Editing a minibinder against a RICIN domain-containing protein

The target is a RICIN domain-containing protein from Archangium violaceum.

Target sequence: MKRSILSLLGALPLYLLAPSLAEARVIQNSSSTDFCIGVDQASTDEHARLKQFRCDGKPNQQWSAKRVKQNALNFINKKSELCMGVEDARTDAGAPIRQYECDGSENQKWMFAACPSGARCMMNKKSELCVATERPGHDAALIQAPCNAGPVWTGH

Starting binder sequence: MIYVILPDGTVVELPPEEEWAIEYISYKILAEYLGLDDDNDDLYDKYRLEYERDENGNLIVRVRPR

Predicted starting complex, target first:
Amino acid sequence: MKRSILSLLGALPLYLLAPSLAEARVIQNSSSTDFCIGVDQASTDEHARLKQFRCDGKPNQQWSAKRVKQNALNFINKKSELCMGVEDARTDAGAPIRQYECDGSENQKWMFAACPSGARCMMNKKSELCVATERPGHDAALIQAPCNAGPVWTGH
Amino acid sequence: MIYVILPDGTVVELPPEEEWAIEYISYKILAEYLGLDDDNDDLYDKYRLEYERDENGNLIVRVRPR
């Protein structure tokens, strides 16, 4: 009797469930929905290149976000625990996106910015450029590009 | 749909695709409502978000003082 009563009273209403960026999830290319952001060769090394891959849901393709100063986000890889960042803190289009030790630098700070496509882009706070791919398809490297040139990215 | 309800009762509608980032977006909306720039970090200390999902699946985000 006590267990049955506690089971009924222990159910939480759906209204208390909150979405959270801290929960790791895949980041899918909304313009080409077969592809998700991952780390080259599923590496756990600093400086490893970020690419889009056919989505497989494995930890190297899962990212959580942590709120940081200046109303920005770090995106943290579930497998490596490293932060998404722009190589050498470059501010030019075409700069590679890699993973780095999370150190609070501006090149690792990201924002959701309005895209011309009407959704949100992942914009680097330092460069004000957005996550894009250097070409379509599987295994294409991630770069930063003007926010009107790149795809929309959505967490799932 | 997502409905962000500001402290004065103002409602901002958002498409459901923004749900995954809703905490970030809600505080950005609050900063704009208060006339604050993007570098104001104390909003997270001064306000909290309450989440509710209605019977139609809409996400209700209420911005409340702490």
């Amino acid at each position: 009797m006590k267990r049955s009563i506690l089971s009924l009273l222990g159910a939480l209403p759906l209204y208390l469930l909150a979405p959270s960026l801290a929960e790791a999830r895949v980041i899918q290319n909304s313009s080409s929905t077969d592809f998700c952001i991952g780390v080259d060769q599923a590496s756990t090394d600093e400086h490893a290149r970020l690419k889009q891959f056919r989505c497989d849901g494995k930890p190297n393709q899962q990212w959580s976000a942590k709120r940081v100063k200046q109303n920005a986000l770090n995106f943290i890889n579930k497998k490596s625990e490293l932060c998404m960042g722009v190589e050498d803190a470059r501010t030019d289009a075409g700069a590679p996106i890699r993973q780095y030790e999370c150190d609070g630098s501006e090149n690792q700070k990201w924002m959701f910015a309005a895209c011309p496509s009407g959704a949100r882009c992942m914009m680097n706070k330092k460069s004000e450029l957005c996550v894009a791919t250097e070409r379509p398809g599987h295994d294409a490297a991630l770069i930063q590009a003007p926010c009107n040139a790149g795809p929309v990215w959505t967490g799932h | 749909m997502i409905y962000v309800i500001l402290p004065d009762g103002t409602v901002v509608e958002l498409p459901p695709e923004e749900e995954w980032a809703i905490e970030y977006i809600s505080y950005k909306i609050l900063a704009e409502y208060l006339g604050l720039d993007d570098d104001n970090d104390d909003l997270y200390d001064k306000y909290r978000l309450e989440y509710e999902r209605d019977e139609n699946g809409n996400l209700i985000v209420r911005v409340r003082p702490r």

Every structure and every verdict on binding here comes from computation rather than experiment.

Design 1 is W20->D + Y24->L, and its predicted effect on affinity is strongly detrimental. In the starting binder, W20 in helix 1 lies against target L21, R25, F112, T154 and G155. Binder Y24 in helix 2 meets target L73, M111 and F112 and hydrogen-bonds to the backbone of N71. Without these rings no reliable complex is modelled, suggesting that one or both anchor the binder. The starting sequence remains the parent, the best design so far, on which each new edit is made.

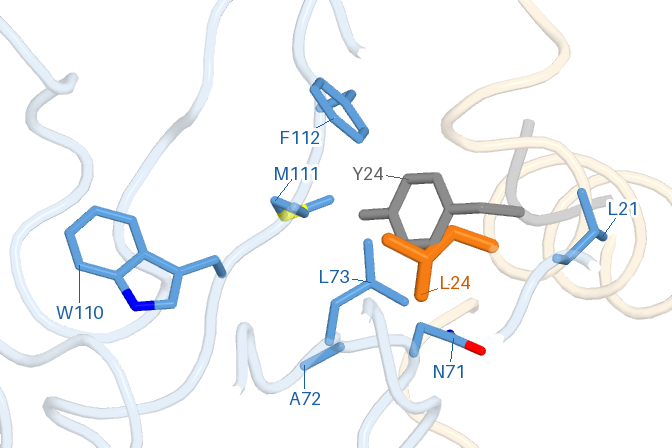
Y24->L near target N71, L73, M111 and F112, with the old side chain gray, the new one orange and target residues blue. Each close-up shows one of several predicted models, with close polar atoms joined by dashes; some don't hold up in repeat predictions, and the text doesn't count them.

Design 2 makes I25->F in helix 2, and the binder is then predicted to hold the target far more tightly. Isoleucine only grazes target R120, whereas phenylalanine rests against both R120 and F112, probably because a flat ring suits aromatic and guanidinium neighbors. The binder also shifts: its W20 leaves target L21 and T154 for I27, A65 and the backbone of W63. This design becomes the parent.

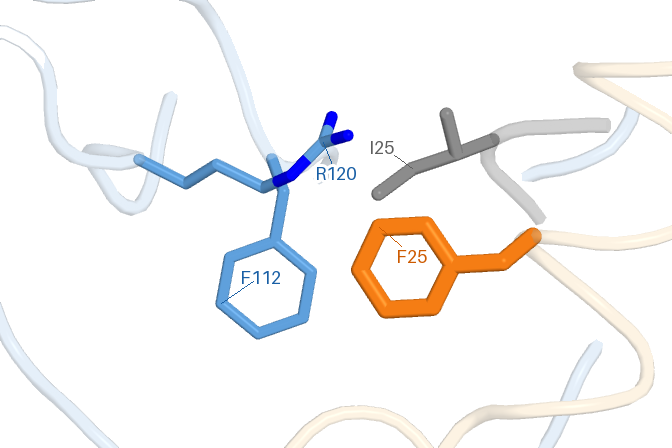
I25->F beside target F112 and R120.

Design 3, with I22->M + F25->R + R62->H, should bind much less avidly than the parent. No dependable binding arrangement emerges. Binder I22 in helix 2 had touched target L21, while R62 in strand 4 had no lasting contact. The likeliest culprit is the arginine at position 25, which puts a positive charge where the ring met target R120.

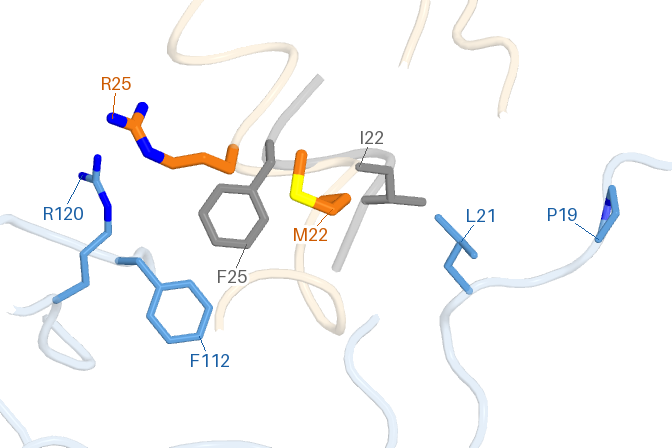
F25->R and I22->M with target P19, L21, F112 and R120.

Design 4 is D54->N, with no effect on affinity expected. Neither side chain at this strand 3 position keeps contact with the target, so the lost charge appears unimportant. The parent stays.

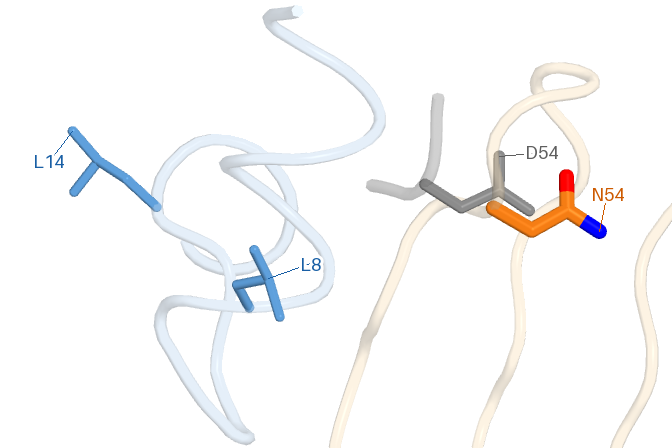
D54->N with target L8 and L14.

Once design 5 introduces W20->F + D38->P, the binder is predicted to bind more tightly. Its F20 keeps the tryptophan's neighbors, target R25, I27, A65, F75, F112 and G155, and trades the hydrogen bond to W63 for close contact with W63 and S64. In a binder loop, D38 had only brushed target Q70 and N71, but P38 hydrogen-bonds to N71 through its backbone. Binder E19 and E23 gain salt bridges to target R25 and R67, respectively, while binder Y24 loses a backbone hydrogen bond to N71. Either edit could be responsible, and both pass into the new parent.

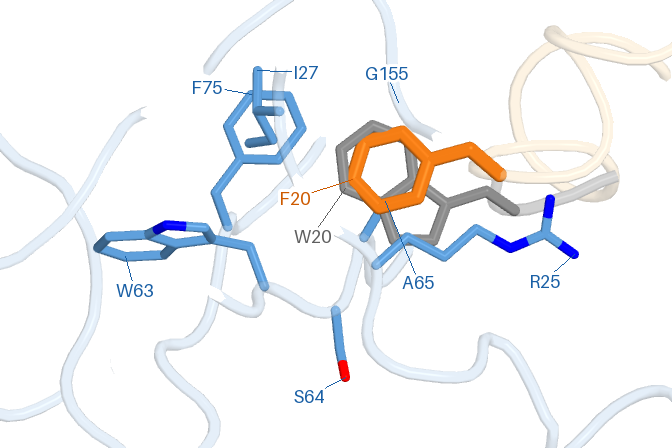
W20->F among target R25, I27, W63, S64, A65, F75 and G155.

Design 6, carrying F25->I, should bind far less avidly than the parent. Isoleucine loses target F112 and scarcely reaches R120. This single reversal mirrors design 2 and supports the inference that hydrophobicity alone is insufficient here: the side chain needs the reach of a ring.

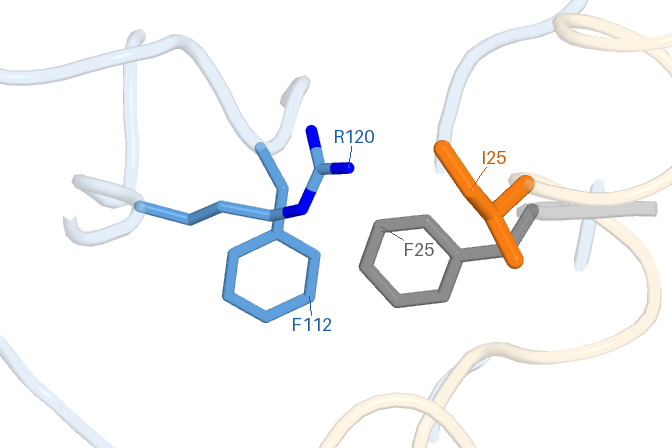
F25->I beside target F112 and R120.

Design 7 is F20->V + A21->I + R53->L, and the computed effect is strongly detrimental. The binder docks differently. Its V20 abandons the phenylalanine's site for target R67, and loop residue 21 moves from target L73 and F112 to K66. Binder position 53 in strand 3, previously uninvolved, now meets target F112 and A113. Valine may be too small to hold the original site, though three edits obscure the cause.

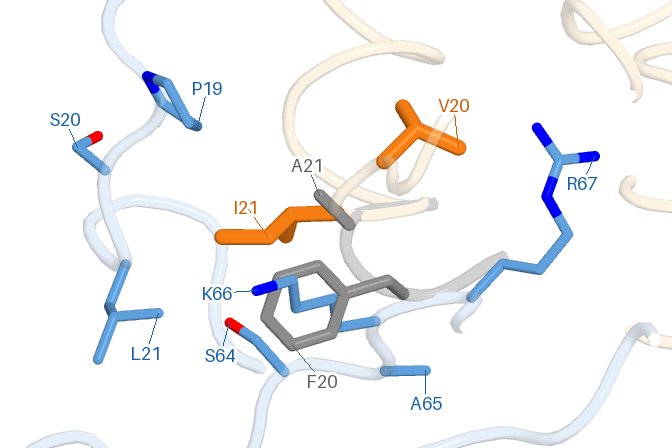
F20->V and A21->I near target A65, K66 and R67, with the old binder laid onto the new pose.

With A21->W + E23->P + F25->I in place, design 8 is predicted to bind much more loosely. The model finds no trustworthy placement for it. F25->I is costly even alone. In addition, tryptophan may crowd the alanine's spot against target L73 and F112, and proline removes the salt bridge to target R67 and could distort helix 2.

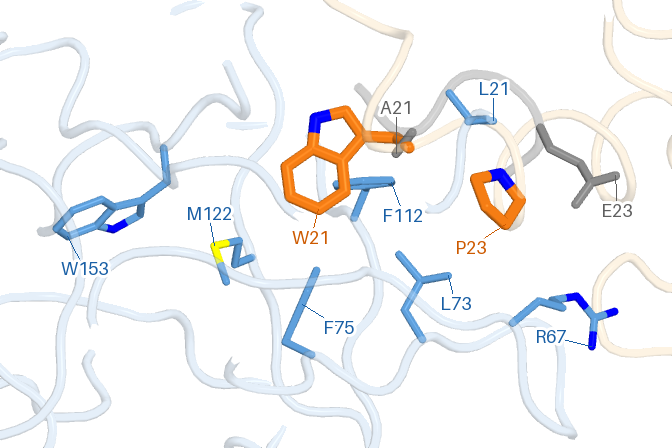
A21->W and E23->P near target R67, L73, F75 and F112.

Design 9, with F20->A + A21->L + Y27->S, should bind far less avidly than the parent. Its position on the target becomes uncertain. Binder Y27 in helix 2 had only skimmed target R67 and N71, so the more plausible causes are the loss of the extensively engaged F20 ring and the added bulk beside it.

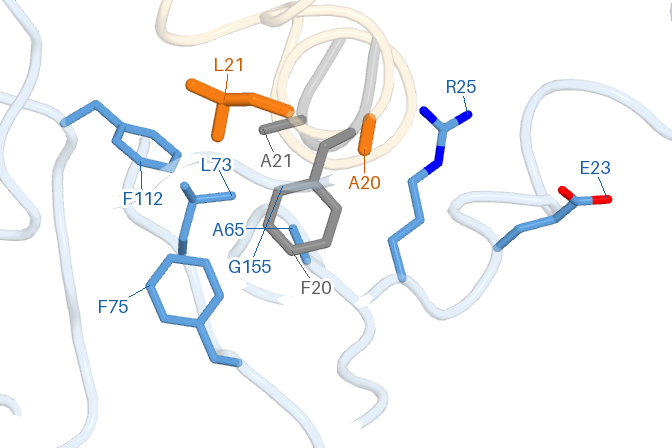
F20->A and A21->L near target R25, A65, L73, F75 and F112, with the variant laid onto the earlier design's pose.

Design 10 is E18->D + E23->Q, and essentially no change in affinity is expected. In helix 1, the shorter D18 still forms a salt bridge with target R120. Binder Q23 stays against target R67 without the charge pairing, which therefore seems dispensable. The parent is retained.

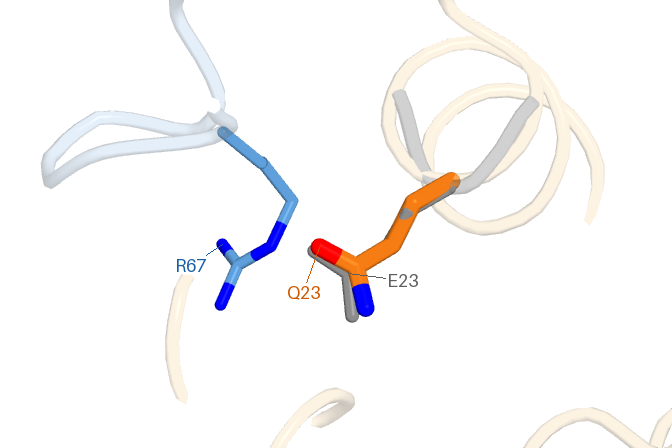
E23->Q beside target R67.

Once F25->I + Y33->R are made in design 11, the predicted binding is much looser. No convincing complex forms in the model. Binder Y33 in helix 2 had no stable target contact, and losing the ring against target F112 and R120 could by itself explain a large decline.

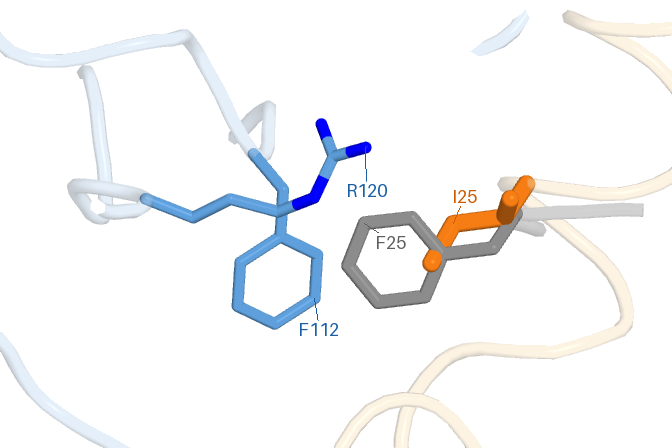
F25->I with target F112 and R120.

Design 12, with Y24->F + Y51->F, should bind far less avidly than the parent. Each edit removes only a hydroxyl, yet the binder can no longer be placed reliably. Its Y24 had lain against target N71, A72, L73, M111 and F112 and hydrogen-bonded to the F112 backbone, while Y51 in strand 3 merely grazed target A18 and P19. The Y24 hydroxyl is thus the stronger suspect.

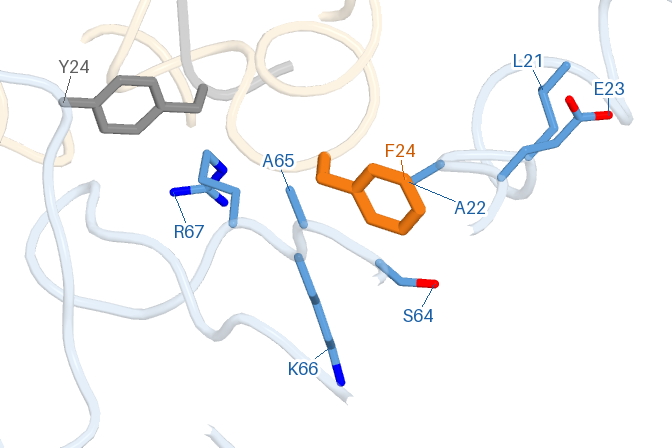
Y24->F near target L21, A65, K66 and R67, with the variant laid onto the earlier design's pose.

Design 13 is E17->S + F25->H + R53->M, and its predicted effect is strongly detrimental. In helix 1, serine weakens the glutamate's contact with target T154, while binder M53 picks up target P19. Histidine still meets target F112 and R120, so the contacts do not readily explain so large a drop. Its smaller, more polar ring may be a poor substitute.

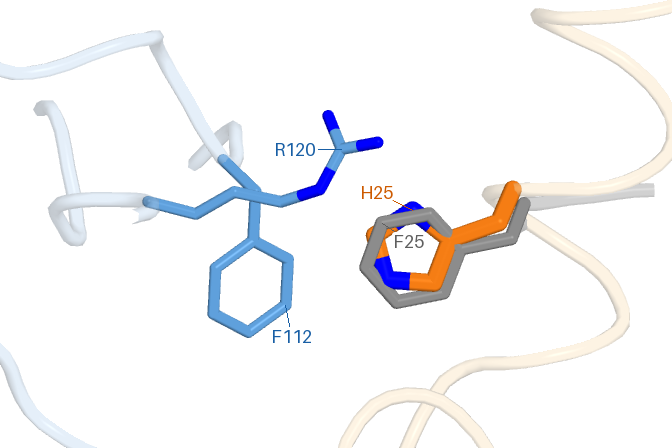
F25->H beside target F112 and R120.

With E19->A + Y24->H + D41->E, design 14 is expected to bind much more loosely. No well-defined complex results. Alanine cannot keep the salt bridge from helix 1 to target R25, and histidine lacks the reach of Y24. In helix 3, the longer glutamate may disturb the fit of D41, which touched target K69 and hydrogen-bonded to the backbones of Q70 and N71. Any of these could contribute.

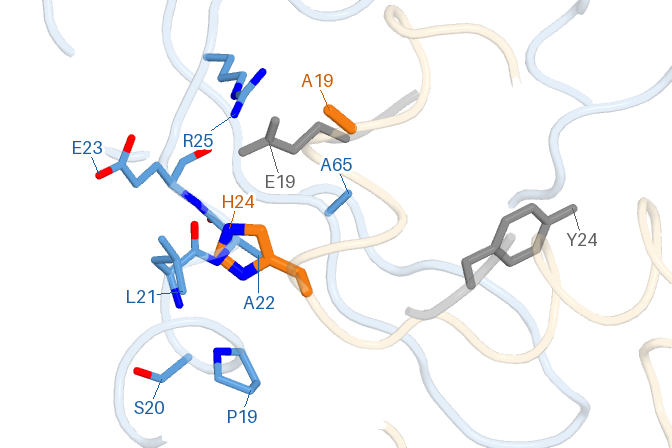
Y24->H and E19->A near target P19, L21, R25 and A65, with the variant laid onto the earlier design's pose.

Design 15, carrying Y33->H, should bind about as avidly as the parent. Neither ring engages the target steadily. Target N71 exchanges hydrogen bonds with binder K28 and P38 for one with the backbone of Y24, apparently an even trade. The edit is not kept.

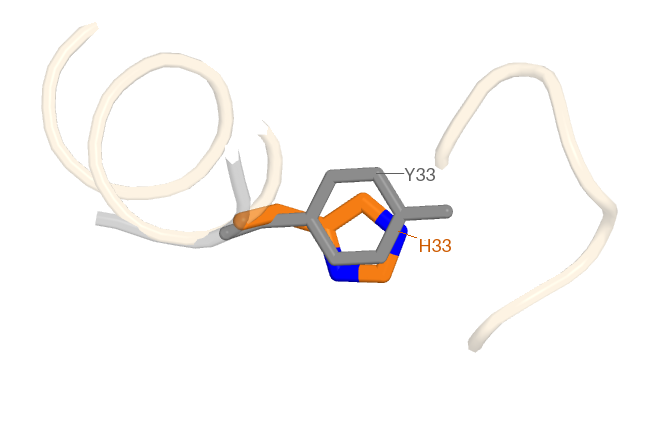
Y33->H, with no target residue close enough to be drawn.

Design 16 is A21->W + F25->I, and the computed effect on affinity is strongly detrimental. Tryptophan keeps target L73 and F112 and adds R120 and T154, but I25 hardly touches R120. Binder F20 also loses target F112, E17 loses T154, and E23 loses its salt bridge to R67. New bulk at position 21 evidently does not replace the ring at 25.

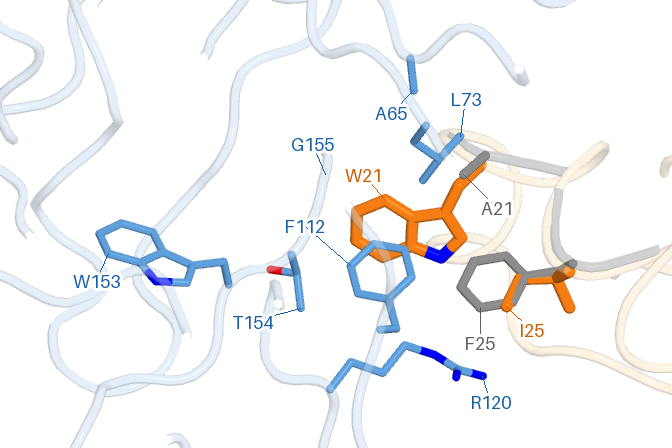
A21->W and F25->I among target L73, F112, R120 and T154.

Once design 17 introduces E23->K + Y24->E + Y44->F, the binder is predicted to bind far more loosely. Its docking is unresolved. Lysine brings a like charge toward target R67, and glutamate puts a charge where tyrosine met the hydrophobic L73, M111 and F112. Both look less suitable than removing the hydroxyl from binder Y44, which lay against R67 from helix 3.

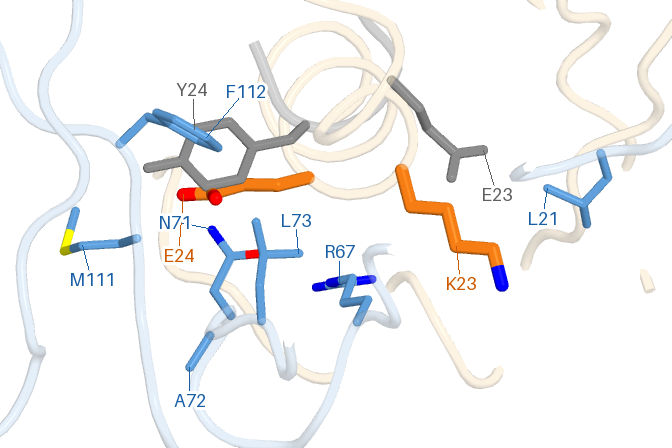
Y24->E and E23->K near target R67, N71, L73, M111 and F112.

Design 18, with F20->W + Y27->R + Y51->H, should bind much less avidly than the parent. Tryptophan occupies the same site but misses target W63 and S64, and binder H51 loses the tyrosine's faint contacts. Binder R27 sits close to target R67, whose salt bridge with binder E23 disappears. Since tryptophan served in earlier parents, repulsion between the arginines plausibly adds to the loss.

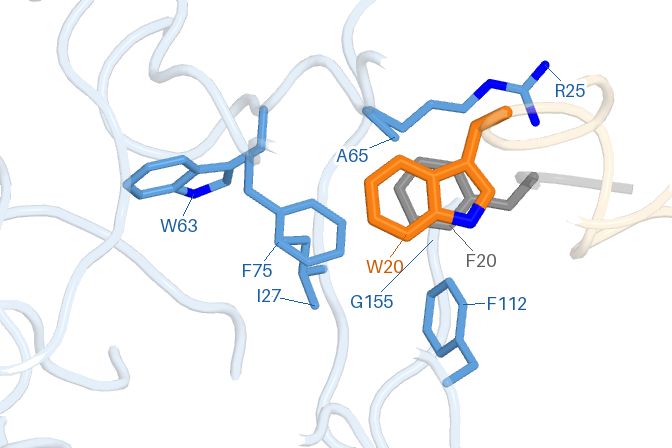
F20->W among target R25, I27, W63, A65, F75 and F112.

Design 19 is L36->E + D45->E + R48->K, and its predicted effect is beneficial. These positions, in a loop, helix 3 and strand 3 respectively, have no persistent target contact before or after. Binder Y24 regains its backbone hydrogen bond to target N71, while binder K28 loses N71 and E18 loses its salt bridge to target R120. The contacts leave the gain unexplained. All three edits are carried forward.

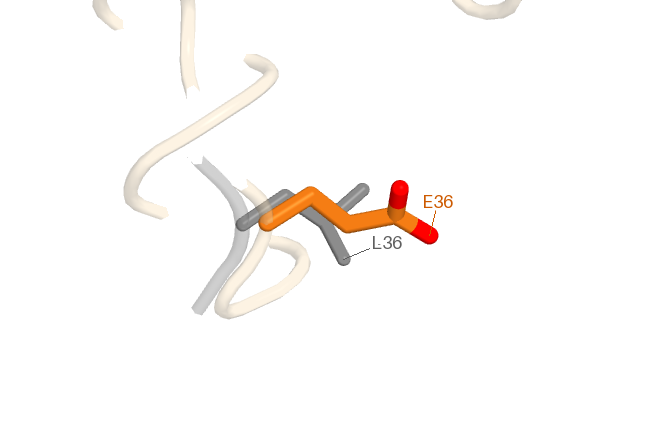
L36->E, with no target residue near enough to be drawn.

Design 19 is the best overall, with a confidently modelled interface and much stronger predicted binding than the start. It carries W20->F + I25->F + L36->E + D38->P + D45->E + R48->K.

Final binder sequence: MIYVILPDGTVVELPPEEEFAIEYFSYKILAEYLGEDPDNDDLYEKYKLEYERDENGNLIVRVRPR

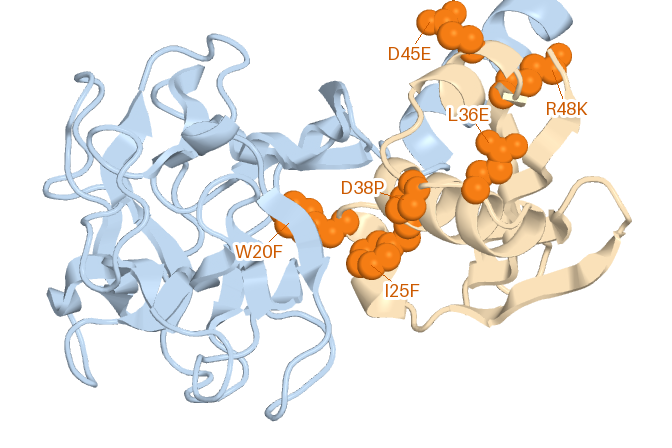
The whole final complex, with the target pale blue, the binder pale orange and side chains that differ from the start as orange spheres.

The predictions favor three aromatic binder residues gathered around target F112. Phenylalanine at 25 has the clearest support, because single edits test it in both directions. Position 20 appears to need a large ring, with phenylalanine in the best design, to cover target I27, A65 and F75. Position 24 appears to need tyrosine, combining a ring against target L73 and M111 with a hydrogen bond to the F112 backbone, although it is never edited alone.

Around this core, the favored binder keeps a small alanine at 21, acidic E19 and D39 opposite target R25 and K125, and D41 beside target K69 and Q70. The salt bridges from binder 18 and 23 seem optional, and positions 33 and 54 tolerate the mild changes tried. The predictions argue against shrinking the three rings or replacing them with charged groups and, more tentatively, against bulk at 21 and positive charges facing target R67 or R120.